Side-chain preferences of a nanobody designed against SdhE

The target was SdhE from Alphaproteobacteria, a factor that assists the attachment of FAD to succinate dehydrogenase. The site comprised a helical surface of mixed nonpolar and charged residues and a loop near the N-terminus. All structures and outcomes described here were computed, and none was measured experimentally.

Target sequence: MTVIPDSPDVVLRPKQKAVLFRAMRRTMSEVERIMQRFIAQELVHMDDVACDRFSELLNQSDADLWDWLTGIKTPPVSVNREDLHRLERYRRE

Starting binder, a 113-residue nanobody: DVQLVESGGGLVQPGGSLRLSCAASESSFSGKLVAWYRQGPGEQRELVAVILSLGAKYYADSVKGRFTISRDNAKNMVYLLMSNLRPEDTAVYYCNRDNADPWGQGTQVTVSS

Predicted starting complex, target first:
């Protein structure tokens, strides 16, 4: 008999909690949905460097993020393109 | 339409316990985060707990140590076990997995001294 326990209590590190909290507090529902889907899959694998880098995207306005994710505007060079691309993958689910 | 159904609320004395359940009518919680929110009388809806698809958990400071969120992907269920309940926990509790889905009816929790 195999008992599959509930997932162990995985404690998010402080930087992961900060990312979660900010990702959950968006003003546009379209952006919030994308963020929640990204967080559901990716957050547990993010080290502190990745959390800090992603936090730069979280500092951007939802209007700007949406325009970049939909291709309406080209993101400025200061925006991490790899992180934006990873986020865009969750737009169409 | 995806409908989330909250259940398990009720009237309980301070110090008591309840287990809330969250079920989705048409789709799976697999691969998605699920969050519990609550809204007290005259208050804004506030985040209470989150469980990520791989089991990582977050709790609001006001409930940490007293509430436990869990998920059973095989049964397509998410639970909120509430212990050591206090009058300030009185609220309608809602679950949500995707921000685009309509909020459900919620389940009332009343902690009466």

Residues are numbered sequentially along each chain, without an antibody numbering scheme. Every edit was made in the binder, and each trial was built on and compared with the best design so far, termed the baseline.

The first trial, V50L/L54F, altered two CDR2 residues: Val50, which lay against the target's Leu20, and Leu54, which rested on its Val44 and His45. With both edits in place, the binder was predicted to underperform the baseline. No reliable pose emerged. Both replacements kept the nonpolar character but added bulk, which may have crowded the interface.

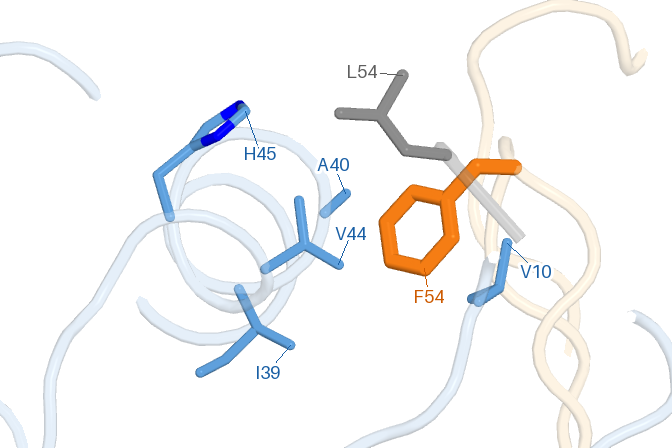
L54F near target Val10, Val44 and His45, with the old side chain in gray, the new one in orange and the target's residues in blue. Throughout, dashed lines are the polar contacts of just the one model drawn; the text goes by what most predictions agree on, which may be fewer bonds.

L33F/L54K combined another edit of Leu54 with one of CDR1 Leu33, which nestled among the target's Met24, Gln36 and Ile39. Upon these edits, the complex was predicted to form less readily, and its arrangement was uncertain. A rigid ring may have fitted poorly at position 33, or a charge may have been unwelcome beside target Val44.

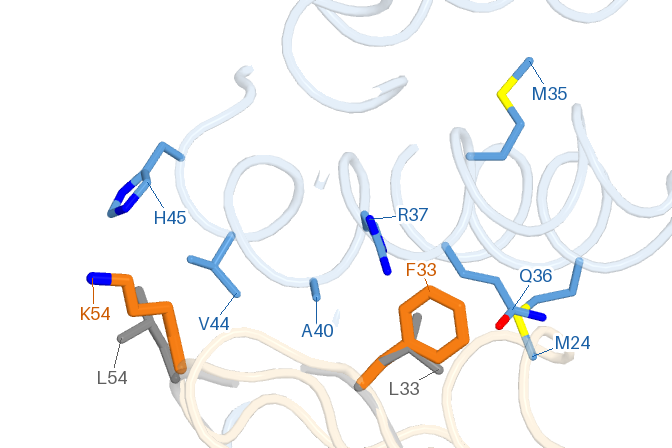
L33F/L54K laid onto the earlier design's pose, near target Met24, Gln36, Val44 and His45.

N99D/A100L fell in CDR3, where Asn99 contacted the target's Glu32 and Arg33 and Ala100 only grazed Arg33. The variant was expected to be less able to bind, and it could not be placed with confidence. Repulsion between the new aspartate and target Glu32 was one possible cause, although the leucine may also have contributed.

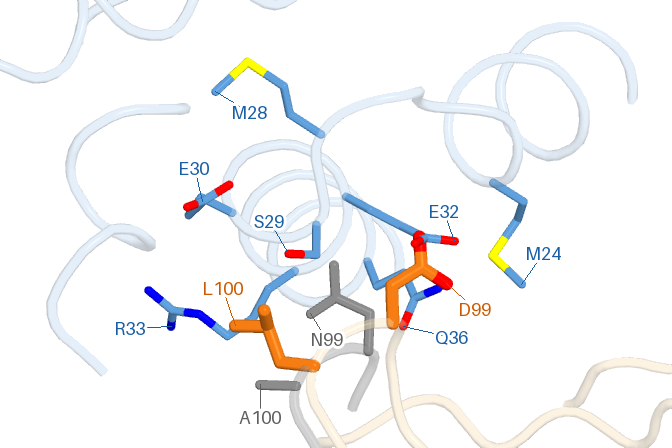
N99D/A100L laid onto the earlier design's pose, near target Glu32, Arg33 and Gln36.

L52I changed a single CDR2 residue that touched the target's Ile39 and Leu43. With this edit, the binder was predicted to hold the target more firmly, and the variant became the baseline. Ile52 kept Leu43 and exchanged Ile39 for Ala40 and Val44, suggesting that branching nearer the backbone suited this nonpolar helical face. Elsewhere, target Arg37 lost both its salt bridge to binder Asp98 and its potentially repulsive proximity to binder Lys32.

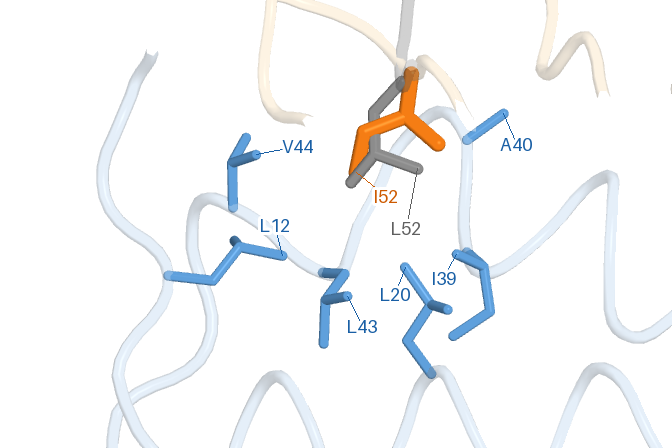
L52I among target Ile39, Ala40, Leu43 and Val44.

G55R/K57S involved the part of CDR2 facing the target's N-terminal loop, where Gly55 brushed Asp9 and Val10 and Lys57 formed a salt bridge with Asp9. So edited, the binder was predicted to fall far short of the baseline, with no dependable pose. Serine could not preserve the charge pair, and arginine may have strained a turn that relied on the flexibility of glycine.

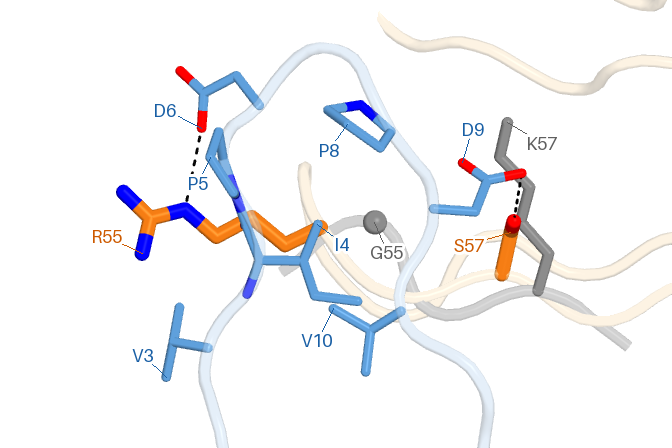
G55R/K57S beside target Pro8, Asp9 and Val10.

S53I/Y58L replaced two more CDR2 residues. Ser53 hydrogen-bonded to the backbone of target Ala40, and Tyr58 lay on target Leu20. Upon these edits, the complex was predicted to form far more readily, and both were carried forward. Ile53 met the target's Gln41 and Val44, while Leu58 settled against Lys17, Leu20 and Phe21. Binder Val50 also reached Met24, Leu54 gained a backbone hydrogen bond with Val10, and Asp101 paired with Arg33, although Lys57 no longer packed against Asp9. Broader nonpolar contact probably outweighed the lost serine hydrogen bond, but the share of each edit was unknown.

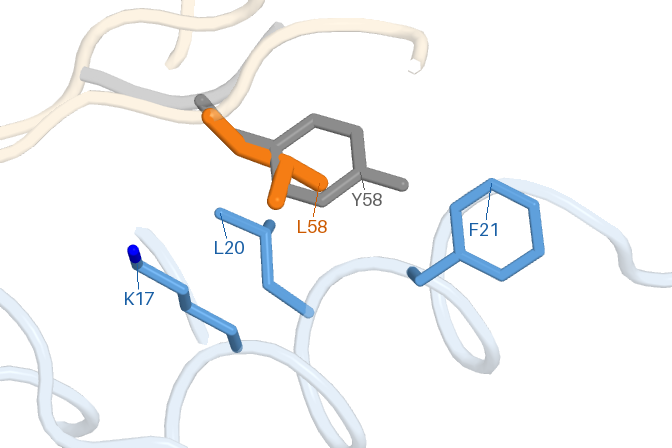
Y58L against target Lys17, Leu20 and Phe21.

K32R/L33I lay in CDR1, where Lys32 scarcely reached target Ala40 and Leu33 now contacted the target's Met24, Gln36, Ile39 and Ala40. The variant was expected to be far less able to bind, and its position was unresolved. Since arginine kept the charge at a marginal contact, the altered branching at position 33 seemed the likelier cause.

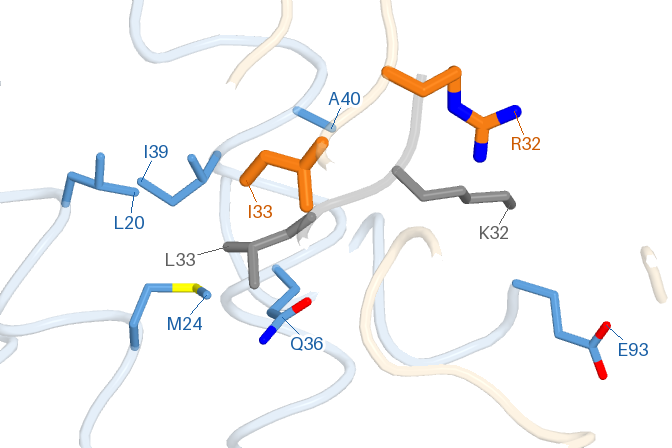
K32R/L33I near target Met24, Gln36, Ile39 and Ala40.

L33M/A56G changed the same leucine together with Ala56 of CDR2, whose methyl group rested on target Leu12. With these edits, the binder was predicted to hold the target far less firmly, and no trustworthy pose was found. Methionine may have filled the space less snugly than leucine, while glycine removed the methyl group and may have loosened the loop.

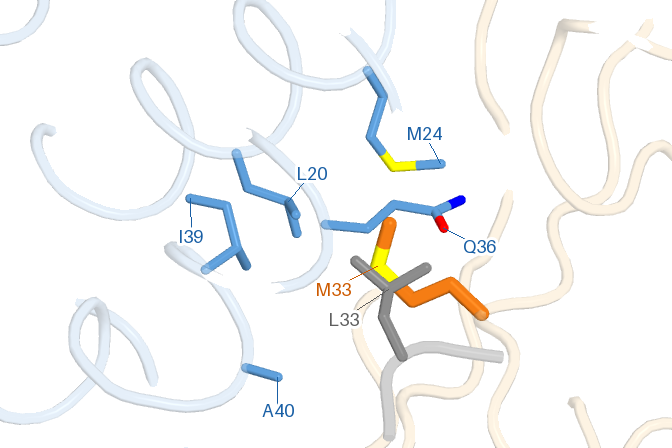
L33M near target Met24, Gln36, Ile39 and Ala40.

In G31D/N99F, the CDR1 residue Gly31 had made a backbone hydrogen bond to target Gln41. Binder Asn99 had hydrogen-bonded to target Glu32 and, through backbone contacts, to Arg33 and Gln36. With both edits in place, the binder was predicted to underperform the baseline by a wide margin, without a credible pose. Aspartate may have disturbed the CDR1 backbone, and phenylalanine placed a large ring in polar surroundings.

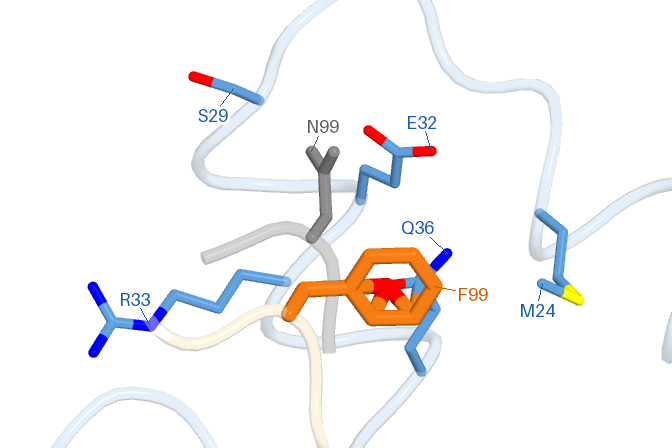
N99F near target Glu32, Arg33 and Gln36.

L54I/D101Y replaced Leu54, which lay on the target's Val10 and Val44 and shared a backbone hydrogen bond with Val10, and CDR3 Asp101, which paired with target Arg33. Upon these edits, the complex was predicted to form far less readily. Ile54 only skimmed target Ser7 and Pro8, and Tyr101 hardly reached Arg33. Binder Leu33 also lost Ala40, and Ile53 lost Gln41. Losing both the attachment to the target's loop and the salt bridge probably accounted for the decline.

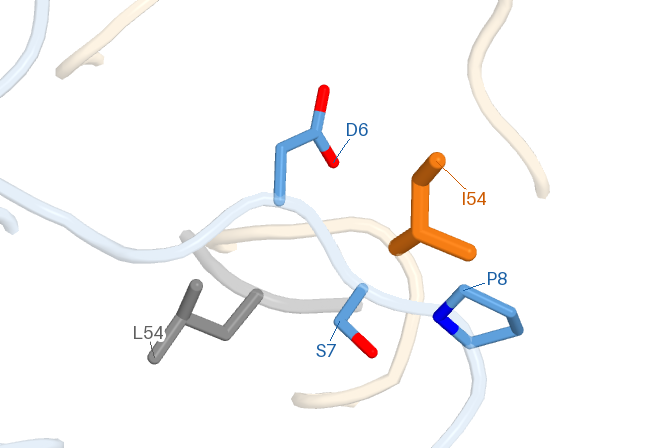
L54I near target Ser7 and Pro8, with the old binder laid onto the new pose.

I53K/L54I paired the same edit of Leu54 with one of Ile53, which rested on the target's Gln41 and Val44. The variant was expected to be far less able to bind. Lys53 made only glancing contact with target Ala40, Gln41 and His45, Ile54 met target Ile4, and binder Leu33 again lost Ala40. Lysine appeared to cover the helix poorly, and the repeated loss of Val10 suggested that isoleucine at position 54 did not suit the target's loop.

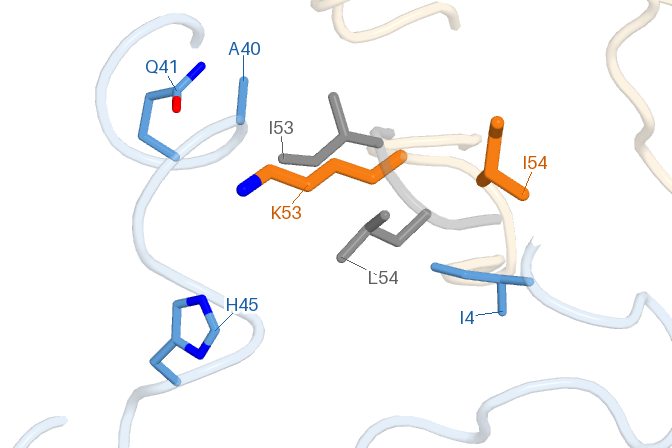
I53K/L54I near target Ile4, Ala40, Gln41 and His45, with the old binder laid onto the new pose.

L33I/I53L exchanged isomers at Leu33, beside target Met24 and Ile39, and at Ile53, beside target Gln41 and Val44. With these edits, the binder was predicted to hold the target far less firmly, and its placement was uncertain. Size and hydrophobicity were unchanged, so side-chain shape probably mattered at one or both positions.

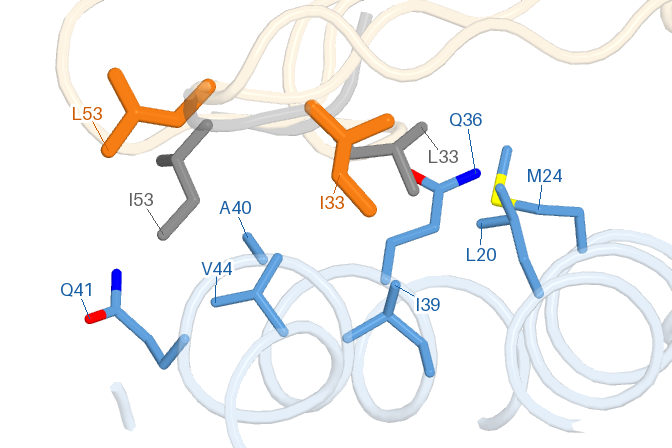
L33I/I53L near target Met24, Ile39, Gln41 and Val44.

V50T/L54R altered Val50, which now touched the target's Leu20 and Met24, and Leu54, which spanned its Val10 and Val44. So edited, the binder was predicted to perform far below the baseline, and no reliable pose emerged. Both edits brought polar groups to nonpolar contacts, where shedding water would probably have been costly.

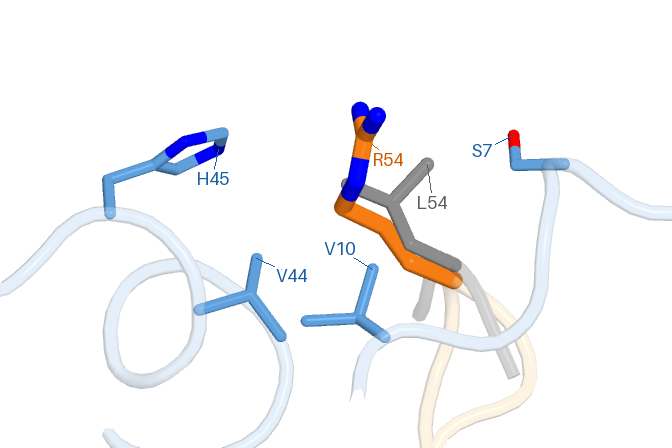
L54R near target Val10, Val44 and His45.

L33Y/N99M changed Leu33, seated between target Met24 and the helix bearing Ile39, and Asn99, hydrogen-bonded to target Glu32. Upon these edits, the complex was predicted to form far less readily, with no well-defined arrangement. Tyrosine, like phenylalanine earlier, may have been too bulky at position 33, and methionine was a long nonpolar residue in a polar setting.

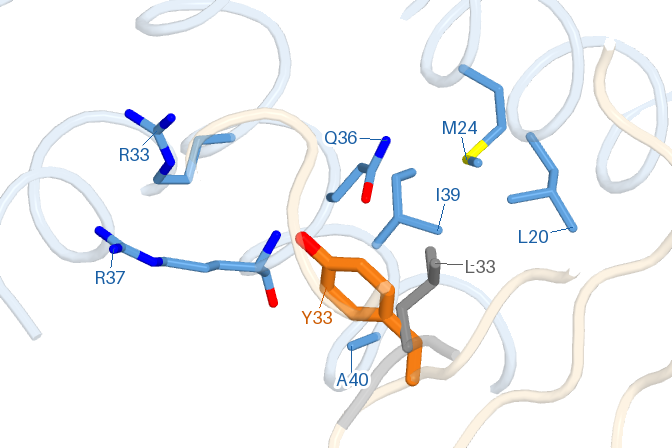
L33Y laid onto the earlier design's pose, near target Met24, Gln36, Ile39 and Ala40.

I52Q/D98T replaced Ile52, which contacted the target's Ala40, Leu43 and Val44, and CDR3 Asp98, which lay against target Arg37. The variant was expected to be far less able to bind and could not be positioned reliably. An amide was probably ill suited to the nonpolar patch, and threonine removed a negative charge from beside an arginine.

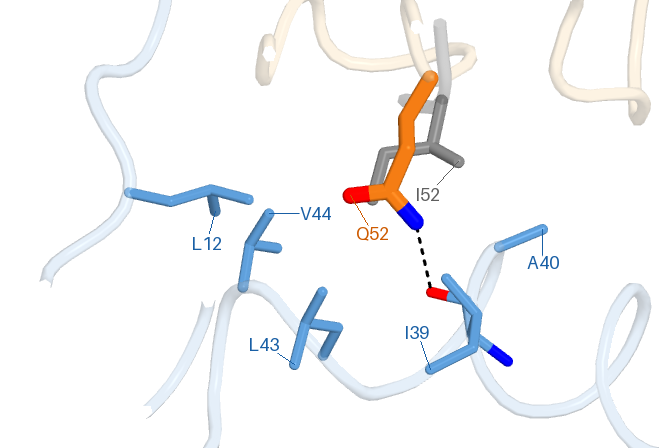
I52Q near target Ala40, Leu43 and Val44.

N99G/A100G removed two CDR3 side chains. Asn99 had engaged the target's Glu32, Arg33 and Gln36, whereas Ala100 had only grazed Arg33. With these edits, the binder was predicted to hold the target more firmly, and the variant became the baseline. Gly99 retained just the backbone hydrogen bond to Gln36, and Gly100 remained marginal. The contacts did not explain the gain, although the glycines may have allowed a less strained loop conformation.

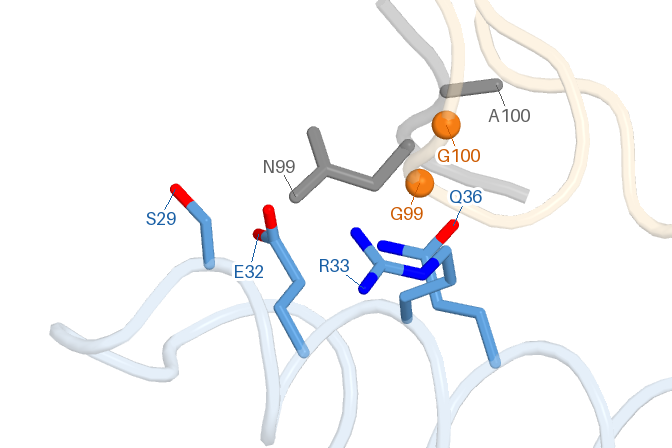
N99G/A100G near target Glu32, Arg33 and Gln36.

I52L/G99Y restored the original leucine opposite target Ala40, Leu43 and Val44, and replaced the glycine bonded to target Gln36. With both edits in place, the binder was predicted to underperform the baseline greatly, without a dependable pose. The reversion presumably gave up the earlier gain, but Leu52 had supported a pose in the starting design, so the bulky tyrosine probably contributed too.

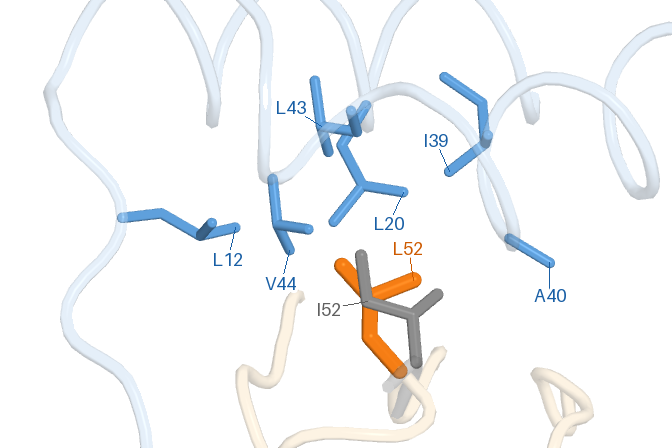
I52L near target Ile39, Ala40, Leu43 and Val44.

G100E added an acidic side chain to a CDR3 position that only brushed target Arg33. Upon this edit, the complex was predicted to form about as readily, and the baseline was kept. Glu100 likewise hardly touched Arg33 and made no salt bridge, suggesting that this position lay at the edge of the interface.

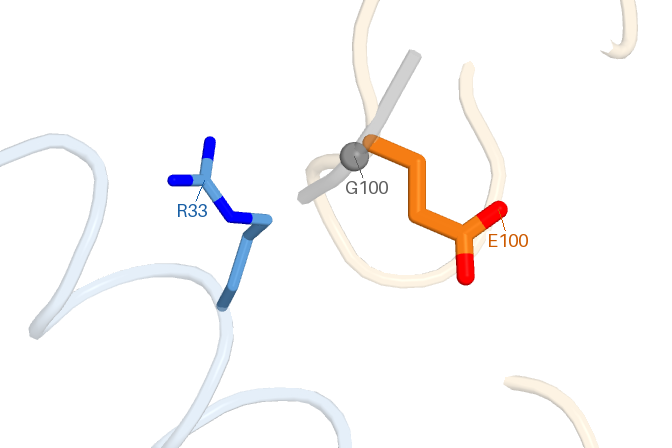
G100E beside target Arg33.

The best design overall carried L52I/S53I/Y58L/N99G/A100G. It was predicted to bind far better than the starting nanobody, and its interface was modelled with confidence.

Final sequence: DVQLVESGGGLVQPGGSLRLSCAASESSFSGKLVAWYRQGPGEQRELVAVIIILGAKLYADSVKGRFTISRDNAKNMVYLLMSNLRPEDTAVYYCNRDGGDPWGQGTQVTVSS

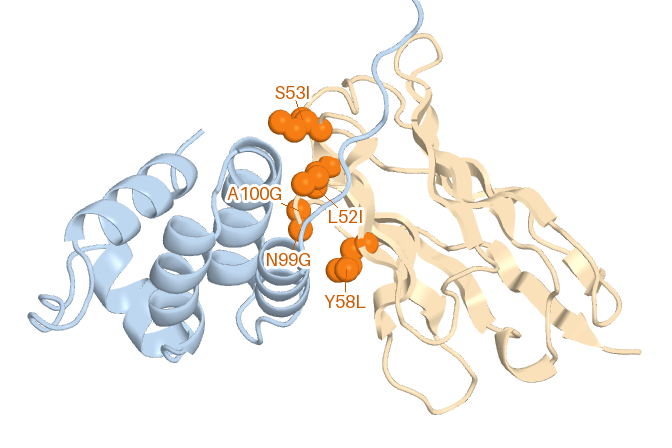
The final complex, with the target in pale blue, the binder in pale orange and side chains that differ from the start as orange spheres.

Taken together, the predictions favored closely fitted aliphatic side chains on the target's helices, mostly from CDR2. Binder Ile52 and Ile53 covered the patch around target Ala40, Leu43 and Val44. Leu58, Val50 and framework Leu47 covered Leu20, Phe21 and Met24 between them, while Leu33 bridged Met24 and Ile39. The target's N-terminal loop was engaged by binder Leu54, with its backbone bond to Val10, by Ala56 against Val10 and Leu12, and by a positive Lys57 opposite Asp9. At the polar margin, the favored design had glycines at positions 31 and 99, making backbone bonds to target Gln41 and Gln36, and Asp98 beside Arg37. Position 100 accepted glycine or glutamate.

The predictions disfavored variants that replaced Leu33 or Leu54, even with an isomer, that brought polar or charged groups into the nonpolar contacts, or that put a large or acidic residue at position 99. These cautions came from paired edits, however, and so were less certain for any one position than the preference for isoleucine over leucine at position 52, which was tested alone.